Arsenate reductase/arsenical pump modifier presents a largely helical surface to the 87-residue minibinder considered here. Hydrophobic side chains sit among charged ones, with a strand and a loop alongside. The effects of mutations are inferred from modelling, so structures and outcomes alike are computed, not measured.

Target sequence: MNKKVLILCTGNSCRSIIGEAVLNKYLDGVDAMSSGVKASGKVNPNAKKVLEANGLWRDDYHSKTLDKVIDIEFDLVVTVCDNAMESCPIFPKNTKVIHIGYEDPDGKEYSAFEKTLKLIKFELTPIVRMELGL

Starting binder: MSEEERRFEKALEEGKEFVKSFVKKLGPNVDVTREDVKREFRRIFEDKVRDNGLEVKDDYKKKIEALAEEQAEMSEVYEALRRLGWQ

Co-folded model of the target and the binder:
């Protein structure tokens, strides 16, 4: 039975989409989802491009509002920007929330998205694995 | 040095940077042990080896294990983990 993890940011267009894809690819025993406290409704084209270039993109990844995930019983919630940390709702059964902040790549060059992907792969993945006891 | 050896050494150097940055991201809410951290160091080095186009062979695993132990014993890593309540 897989552990469920939510990656939460503001727009659900960059960092949390990358986090969702990275955890789903590299973390056995985890089903990752993402959401935004003020979801934009659109995945950033460079986030999609960097995920495609690394074999991580899935066509069902999309920007979605909190109402799509608020009733799901996650084993862990990770906020990846300060606004998401400050605005994070209470999830069922007092789900543990941790904060691992990343710089916003939105509006920057493609190389910022490559950097974000590498940092998430080599920092967030091990932290989530340890937190879940995997 | 062969091209494979060069790529392996490059992977290990890159991995050292990521083990440092990973430790710096550990916050007070993350409940971890020293053995958990060492195990993640091994995984980071193995993943960097794969990122450089190499298979993680048994002799590489032995070198990686020694390196992960060395990195966990370095004073700056040790002090960061102690602040987090590392046991």
């Amino acid at each position: 039975m897989n552990k469920k993890v939510l990656i939460l940011c503001t727009g659900n267009s960059c960092r949390s989409i990358i986090g969702e894809a990275v955890l789903n690819k590299y973390l056995d025993g985890v089903d990752a989802m993402s959401s935004g406290v003020k979801a934009s409704g659109k995945v950033n084209p460079n986030a999609k491009k960097v995920l495609e270039a690394n074999g991580l993109w899935r066509d069902d990844y999309h920007s979605k509002t909190l109402d799509k995930v608020i009733d799901i019983e996650f084993d862990l919630v990770v906020t990846v920007c300060d606004n998401a940390m400050e605005s994070c709702p209470i999830f069922p059964k007092n789900t543990k929330v941790i904060h691992i902040g990343y710089e916003d790549p939105d509006g920057k060059e493609y190389s910022a998205f490559e950097k974000t992907l590498k940092l998430i792969k080599f920092e967030l993945t091990p932290i989530v694995r340890m937190e879940l006891g995997l | 040095m062969s091209e494979e050896e060069r790529r392996f050494e490059k992977a290990l150097e890159e991995g050292k940077e990521f083990v440092k940055s990973f430790v710096k991201k550990l916050g007070p809410n993350v409940d971890v042990t020293r053995e958990d951290v060492k195990r993640e160091f091994r995984r980071i080095f193995e993943d960097k080896v794969r990122d450089n186009g190499l298979e993680v062979k048994d002799d590489y695993k032995k070198k990686i294990e020694a390196l992960a132990e060395e990195q966990a014993e370095m004073s700056e890593v040790y002090e960061a983990l102690r602040r987090l309540g590392w046991q």

From the binder's first helix, Phe18 rests against target Lys118, Leu119 and Phe122, Phe22 covers target Glu123, Pro126, Ile127 and Met130, and Ser21 and Lys25 make polar contacts with target Glu123. The second helix runs past target Phe122, Arg129 and Met130. Each trial mutates the best design so far, called the template, and is judged against it.

Trial 1: What does Asp36→Pro/Glu40→Lys/Arg43→Ser do in the binder's second helix?

Result: It is expected to hurt, so the starting design remains the template. The binder adopts a different pose. Position 36 moves from target Met130 to Ile100, position 40 trades a salt bridge with target Arg129 for one with Glu131, and Ser43 only grazes Glu131. A helix-disrupting proline and a charge reversal are both plausible causes, but their effects cannot be separated.

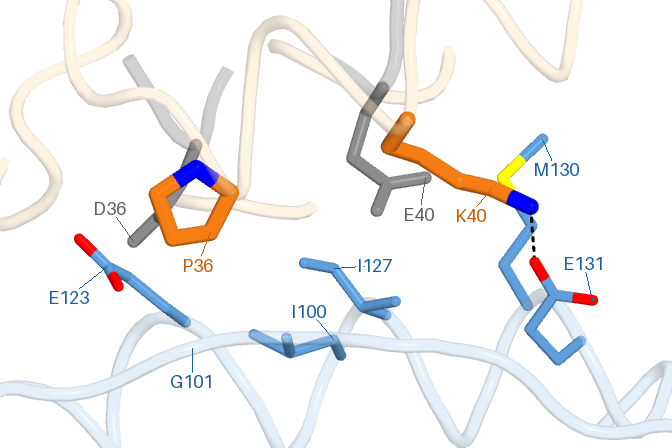
Glu40→Lys and Asp36→Pro, with the old binder laid onto the new pose, old side chains in gray, new ones in orange, and target residues including Ile100, Ile127, Met130 and Glu131 in blue. Only one of the repeated predictions is pictured each time, with dashes for its possible hydrogen bonds; only those that persist from model to model count as bonds in the text.

Trial 2: How does Phe18→Leu fare in the first helix?

Result: This mutation is expected to help, and it enters the template. Where phenylalanine touches target Lys118, Leu119 and Phe122, leucine touches only Phe122. Elsewhere, binder Asp31 gains a backbone hydrogen bond to target Glu131. A smaller hydrophobic side chain may let the helix settle more comfortably beside the target's aromatic ring.

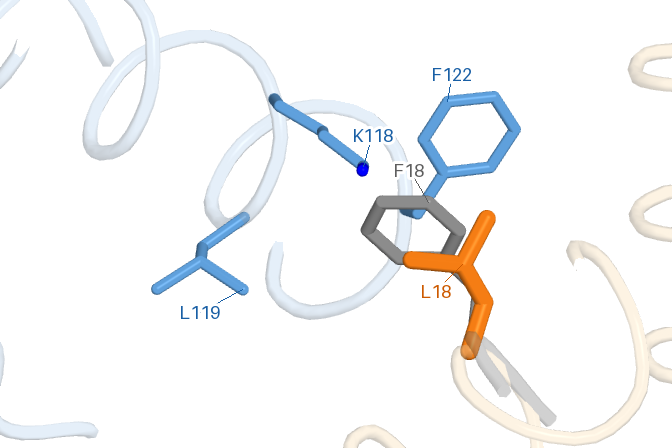
Phe18→Leu beside target Lys118, Leu119 and Phe122.

Trial 3: What follows from Glu79→Asn in the third helix?

Result: Little change is expected, and the template keeps Glu79. Neither side chain has a lasting contact with the target. Binder Leu18 now reaches target Lys118 as well, with no evident benefit.

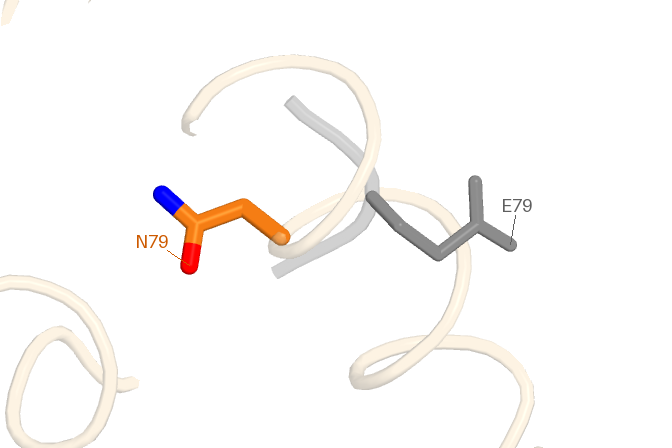
Glu79→Asn, with the old binder laid onto the new pose and no target residue close enough to draw.

Trial 4: What about Ser75→Tyr, also in the third helix?

Result: It is expected to hurt badly and is dropped. Neither residue engages the target, yet the binder's loop loses Val30's contact with target Ile127 and the backbone hydrogen bonds from Asn29 to target Lys96 and Asp31 to target Glu131. The bulky ring may disturb the binder's own packing and shift the loop indirectly.

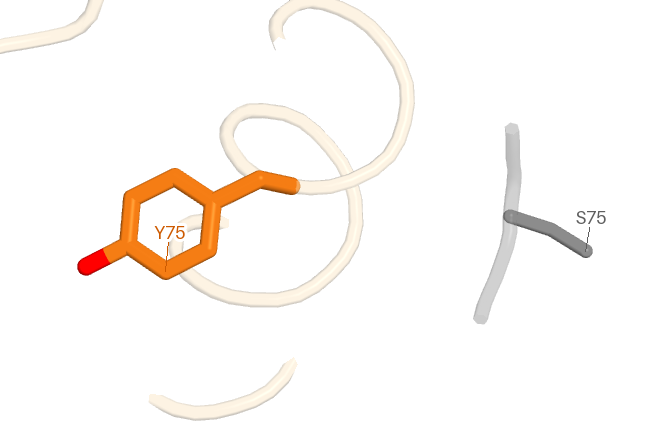
Ser75→Tyr, with the old binder overlaid on the new pose and no target residue in range.

Trial 5: Does Asp31→Asn, in the binder's loop, make a difference?

Result: The expected effect is about neutral, so Asp31 stays. Both residues hydrogen-bond to target Glu131 through their backbone, which probably explains why removing the side chain's charge matters so little.

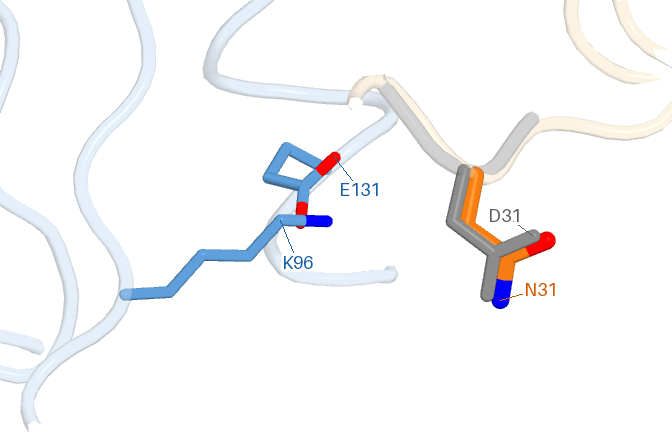
Asp31→Asn near target Lys96 and Glu131.

Trial 6: What happens with Glu40→Tyr in the second helix?

Result: Tyrosine is expected to hurt greatly, and the template is unchanged. Glu40 lies against target Pro126, Arg129 and Met130 and forms a salt bridge with the arginine. The variant cannot be placed reliably, so its contacts are unknown, but losing that charge pair is a likely cost.

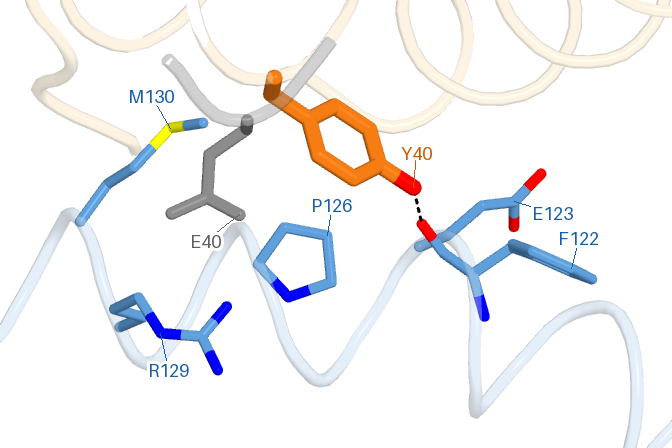
Glu40→Tyr with target Phe122, Glu123, Pro126, Arg129 and Met130.

Trial 7: How does Glu40→Trp compare with the template?

Result: It too is expected to hurt greatly, and Glu40 stays. Again the binding position is uncertain. Tryptophan offers plenty of hydrophobic surface but no negative charge for target Arg129, and it may be too large for the space glutamate occupies.

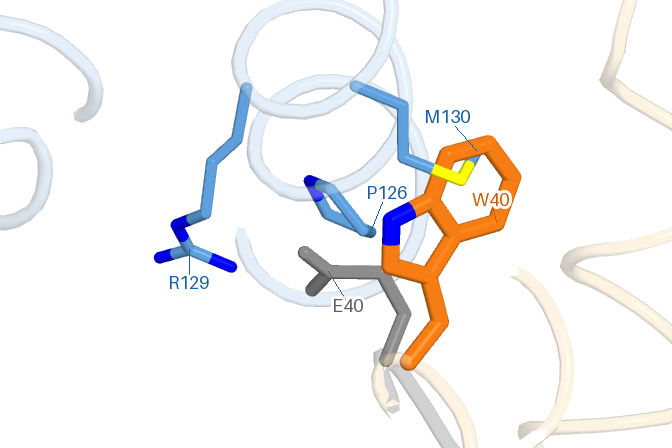
Glu40→Trp, with the variant laid onto the earlier pose beside target Pro126, Arg129 and Met130.

Trial 8: What comes of Ser21→Tyr/Phe22→Ile/Glu40→Arg, across the first two helices?

Result: The combination is expected to hurt severely and is set aside. No dependable pose emerges. In the template, Ser21 hydrogen-bonds to target Glu123, Phe22 covers the hydrophobic patch around target Ile127, and Glu40 pairs with target Arg129. Arginine facing arginine could be repulsive, though any of the mutations might contribute.

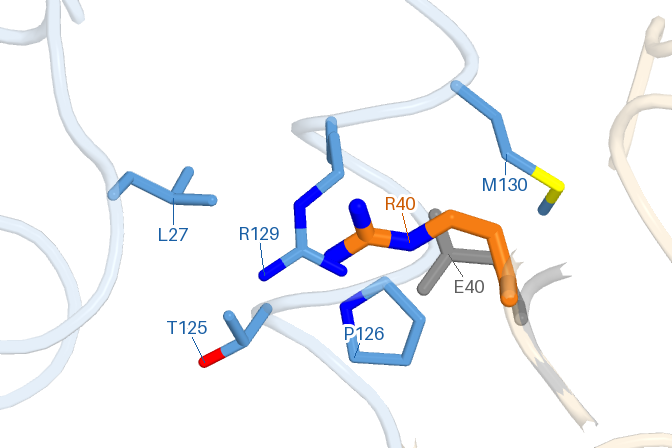
Glu40→Arg, with the variant laid onto the earlier pose near target Leu27, Thr125, Pro126, Arg129 and Met130.

Trial 9: How does the loop respond to Asp31→Tyr?

Result: No real difference is expected, and the template stands. The backbone hydrogen bond to target Glu131 persists. Since aspartate, asparagine and tyrosine perform alike, the side chain here appears to contribute little.

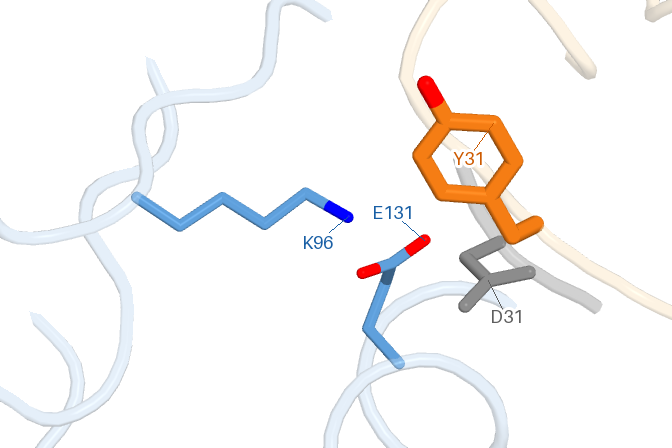
Asp31→Tyr near target Lys96 and Glu131.

Trial 10: What is the effect of Val32→Phe, next along the loop?

Result: Phenylalanine is expected to help, and it joins Leu18 in the template. Val32 touches target Met130, whereas Phe32 has no consistent target partner. The loop also lets go of target Lys96, Ile127 and Glu131, while binder Lys25 gains contact with target Tyr102. A shift in seating may be involved, but the contacts do not clearly explain the gain.

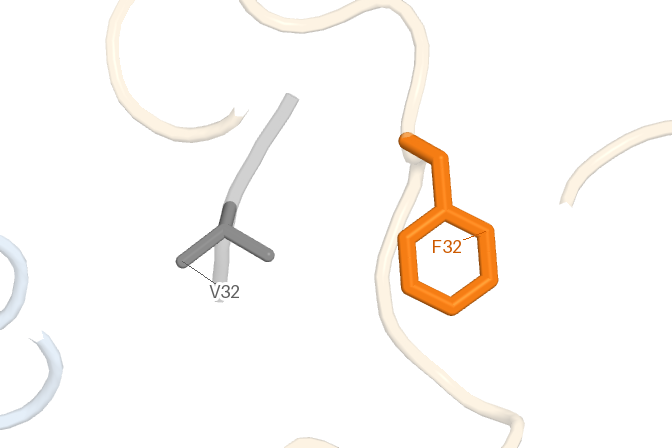
Val32→Phe, with the old binder laid onto the new pose and no target residue near enough to show.

Trial 11: What does Lys25→Ser do in the first helix?

Result: It is expected to hurt a great deal, so Lys25 is retained. The lysine stretches along target Ile100, Tyr102 and Glu123, forming a salt bridge with Glu123 and a hydrogen bond to the backbone of target Gly101. Serine merely touches Glu123, and binder Phe22 loses its contact with that residue. Serine seems to lack both the reach and the charge this site calls for.

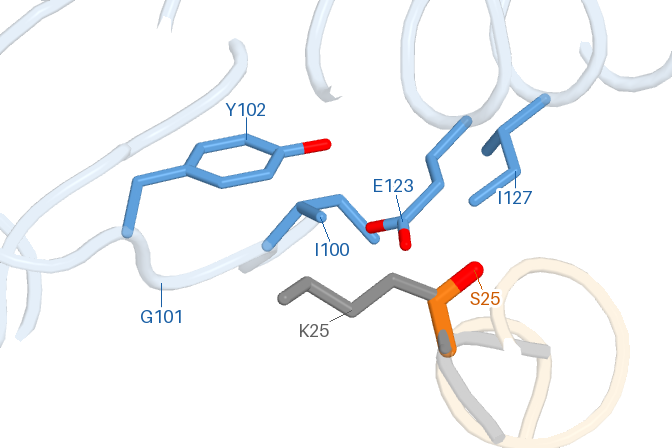
Lys25→Ser with target Ile100, Gly101, Tyr102, Glu123 and Ile127.

Trial 12: How does Leu18→Phe/Lys25→Arg/Asp58→Glu fare?

Result: Together these are expected to hurt badly, and none is kept. Phe18 touches target Lys118 and Phe122, as Leu18 does in this template. Arg25 preserves lysine's interactions and adds target Ile127, while position 58, in the third helix, stays off the target. Binder Asp51 gains a salt bridge with target Lys121, and target Glu123 now rests against binder Ser21 instead of Phe22. The contacts leave the loss unexplained. Trial 2 casts suspicion on Phe18, but no mutation is isolated here.

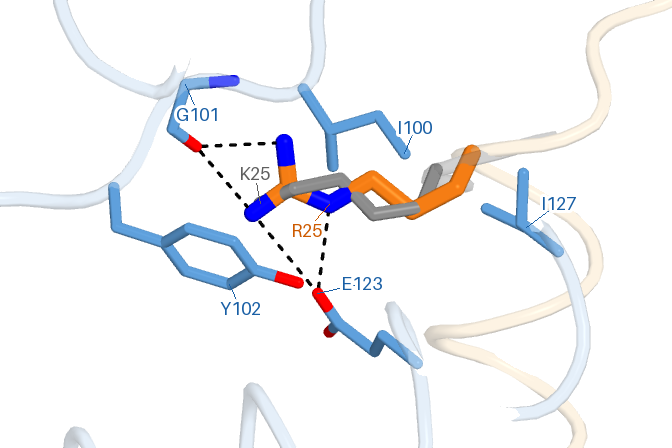
Lys25→Arg with target Ile100, Gly101, Tyr102, Glu123 and Ile127.

Trial 13: What about Ser21→Asp/Asp36→Leu/Asp47→Thr, in the first two helices?

Result: This set is expected to hurt severely, leaving the template as it is. Ser21's hydrogen bond to target Glu123 gives way to two negative charges close together. Leu36 and Thr47 still meet target Met130 and Phe122, respectively. Binder Phe32 now reaches Met130 too, and binder Arg39 hydrogen-bonds to the backbone of target Leu134. Repulsion at Asp21 is a plausible cause, though untested alone.

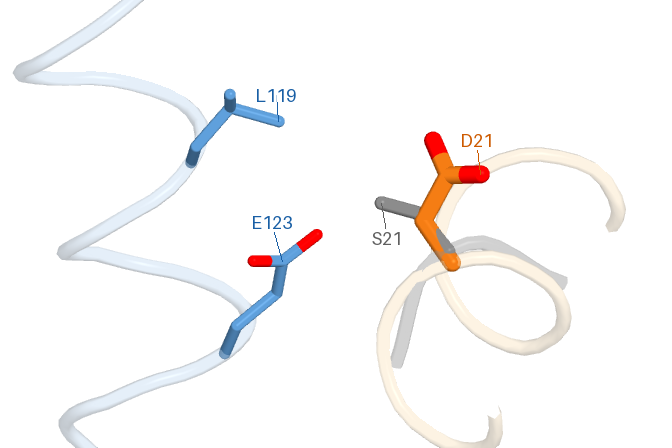
Ser21→Asp beside target Leu119 and Glu123.

Trial 14: What does Leu18→Tyr bring to the first helix?

Result: Tyrosine is expected to hurt, and Leu18 stays. Both residues contact target Lys118 and Phe122, but binder Phe22 loses touch with target Glu123. Together with trial 2, this suggests that a compact aliphatic side chain fits here better than an aromatic ring.

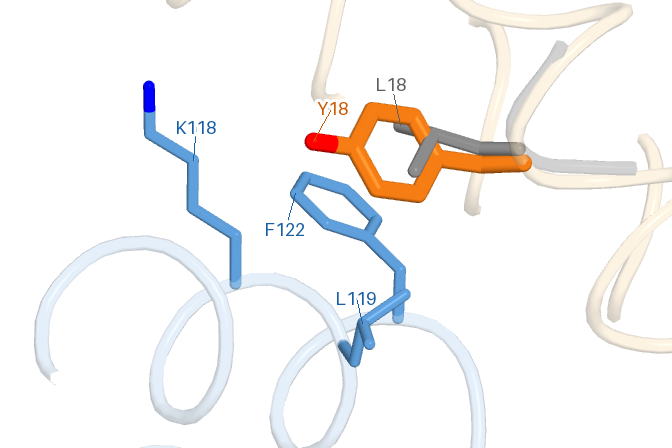
Leu18→Tyr beside target Lys118, Leu119 and Phe122.

Trial 15: What happens with Phe22→Pro/Asp36→Asn/Glu40→Leu?

Result: The mutations are expected to hurt greatly and are discarded. All three original residues touch target Met130, whereas the variant has no trustworthy placement. Proline removes Phe22's ring and may distort the first helix, and leucine cannot form Glu40's salt bridge. Their individual shares of the loss are unknown.

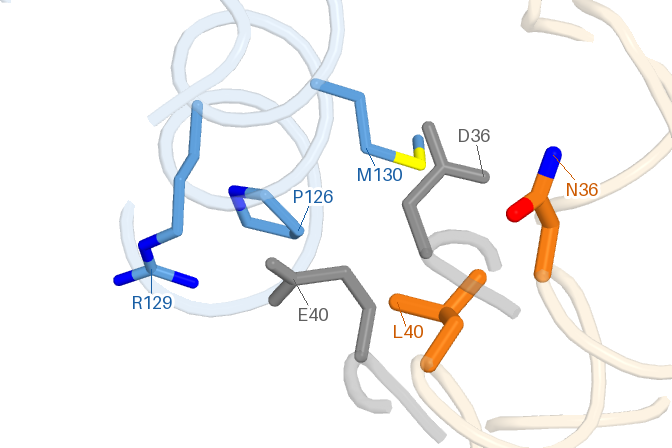
Glu40→Leu and Asp36→Asn, with the variant laid onto the earlier pose near target Pro126, Arg129 and Met130.

Trial 16: How does Glu79→Asn behave on the current template?

Result: This time it is expected to hurt badly, and it is not adopted. Position 79 still makes no stable target contact, but binder Phe22 parts from target Glu123 and binder Ile44 from target Phe122. Only Phe32 distinguishes this variant from the neutral one in trial 3, so the effect appears to depend on the surrounding sequence.

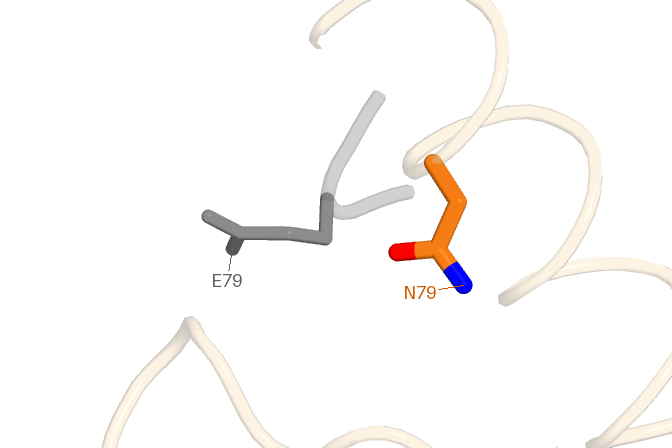
Glu79→Asn, with the old binder overlaid on the new pose and no target residue close enough to draw.

Trial 17: What comes of Phe32→Val/Glu76→Lys/Glu79→Asn, in the loop and third helix?

Result: The combination is expected to help and becomes the template. None of these positions holds a target contact before or after, and binder Phe22 loses its contact with target Glu123, so the interface offers no explanation. However, this design differs from the trial 3 variant only by Glu76→Lys. That points to Lys76 as useful in this background, perhaps through the binder's own charge balance.

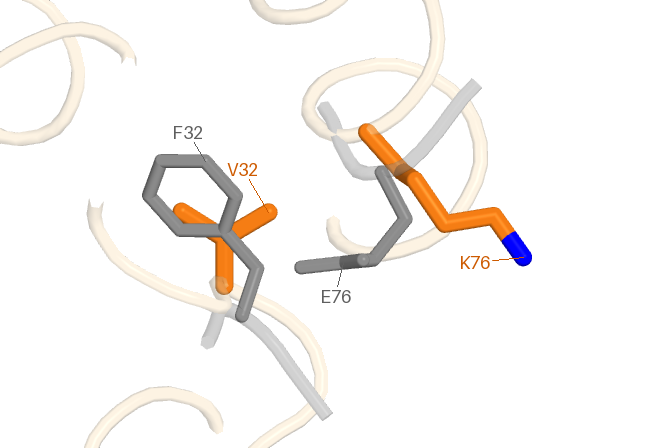
Phe32→Val and Glu76→Lys, with no target residue near enough to show.

Trial 18: What is the effect of Asp36→Glu in the second helix?

Result: It is expected to hurt a great deal, so Asp36 remains. Either residue touches target Met130. Binder Val32 gains contact with Met130 and Phe22 with target Glu123, but binder Lys25 slips away from target Tyr102 and Ile127. The longer side chain may tilt the binder at Lys25's expense, even though the charge is unchanged.

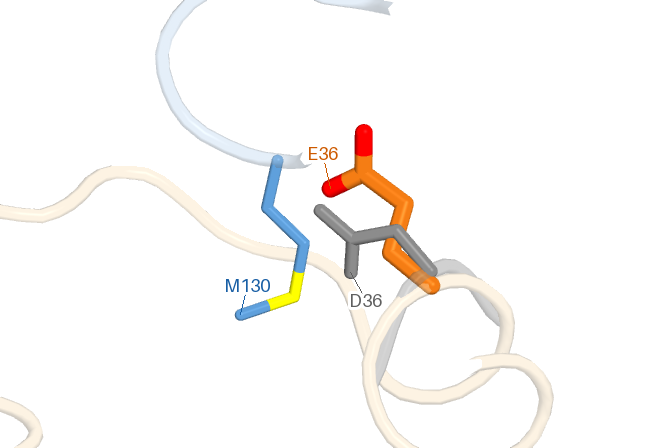
Asp36→Glu beside target Met130.

The best design is the template from trial 17, which differs from the start by Phe18→Leu/Glu76→Lys/Glu79→Asn. It is predicted to be a far better binder than the starting design, and its interface is modelled with confidence.

Final binder: MSEEERRFEKALEEGKELVKSFVKKLGPNVDVTREDVKREFRRIFEDKVRDNGLEVKDDYKKKIEALAEEQAEMSKVYNALRRLGWQ

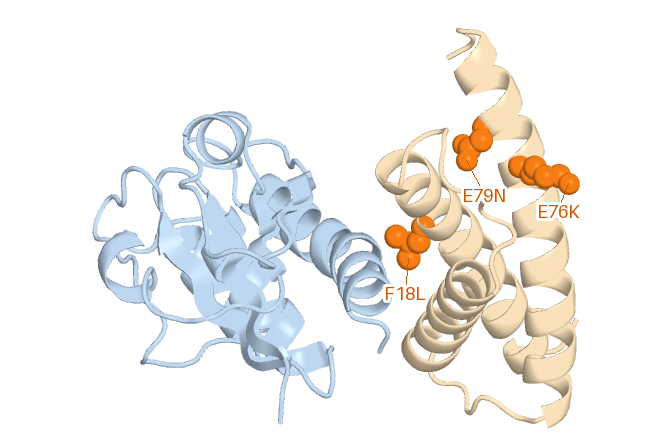
The whole final complex, with the target in pale blue, the binder in pale orange and the side chains that differ from the start as orange spheres.

Against this target, the predictions favor hydrophobic coverage bordered by well-matched polar groups. Binder Leu18, Ile44, Asp47 and Lys48 gather around target Phe122, with leucine preferred over an aromatic ring at position 18. Binder Phe22 covers target Pro126, Ile127 and Met130, supported by Leu26, although Phe22 is never mutated alone. Position 25 favors lysine, long and positive enough to engage target Glu123 and the Gly101 backbone. Position 40 favors glutamate opposite target Arg129, position 36 the shorter aspartate beside target Met130, and position 21 probably a small, neutral hydrogen-bond partner for target Glu123.

The predictions argue against aromatic residues at binder positions 40 and 75, shortening Lys25 and lengthening Asp36. Less directly, they discourage prolines in the contacting helices and like charges facing target Glu123 or Arg129. Position 31 tolerates varied side chains, while away from the interface the predictions favor Lys76 in the company of Val32 and Asn79.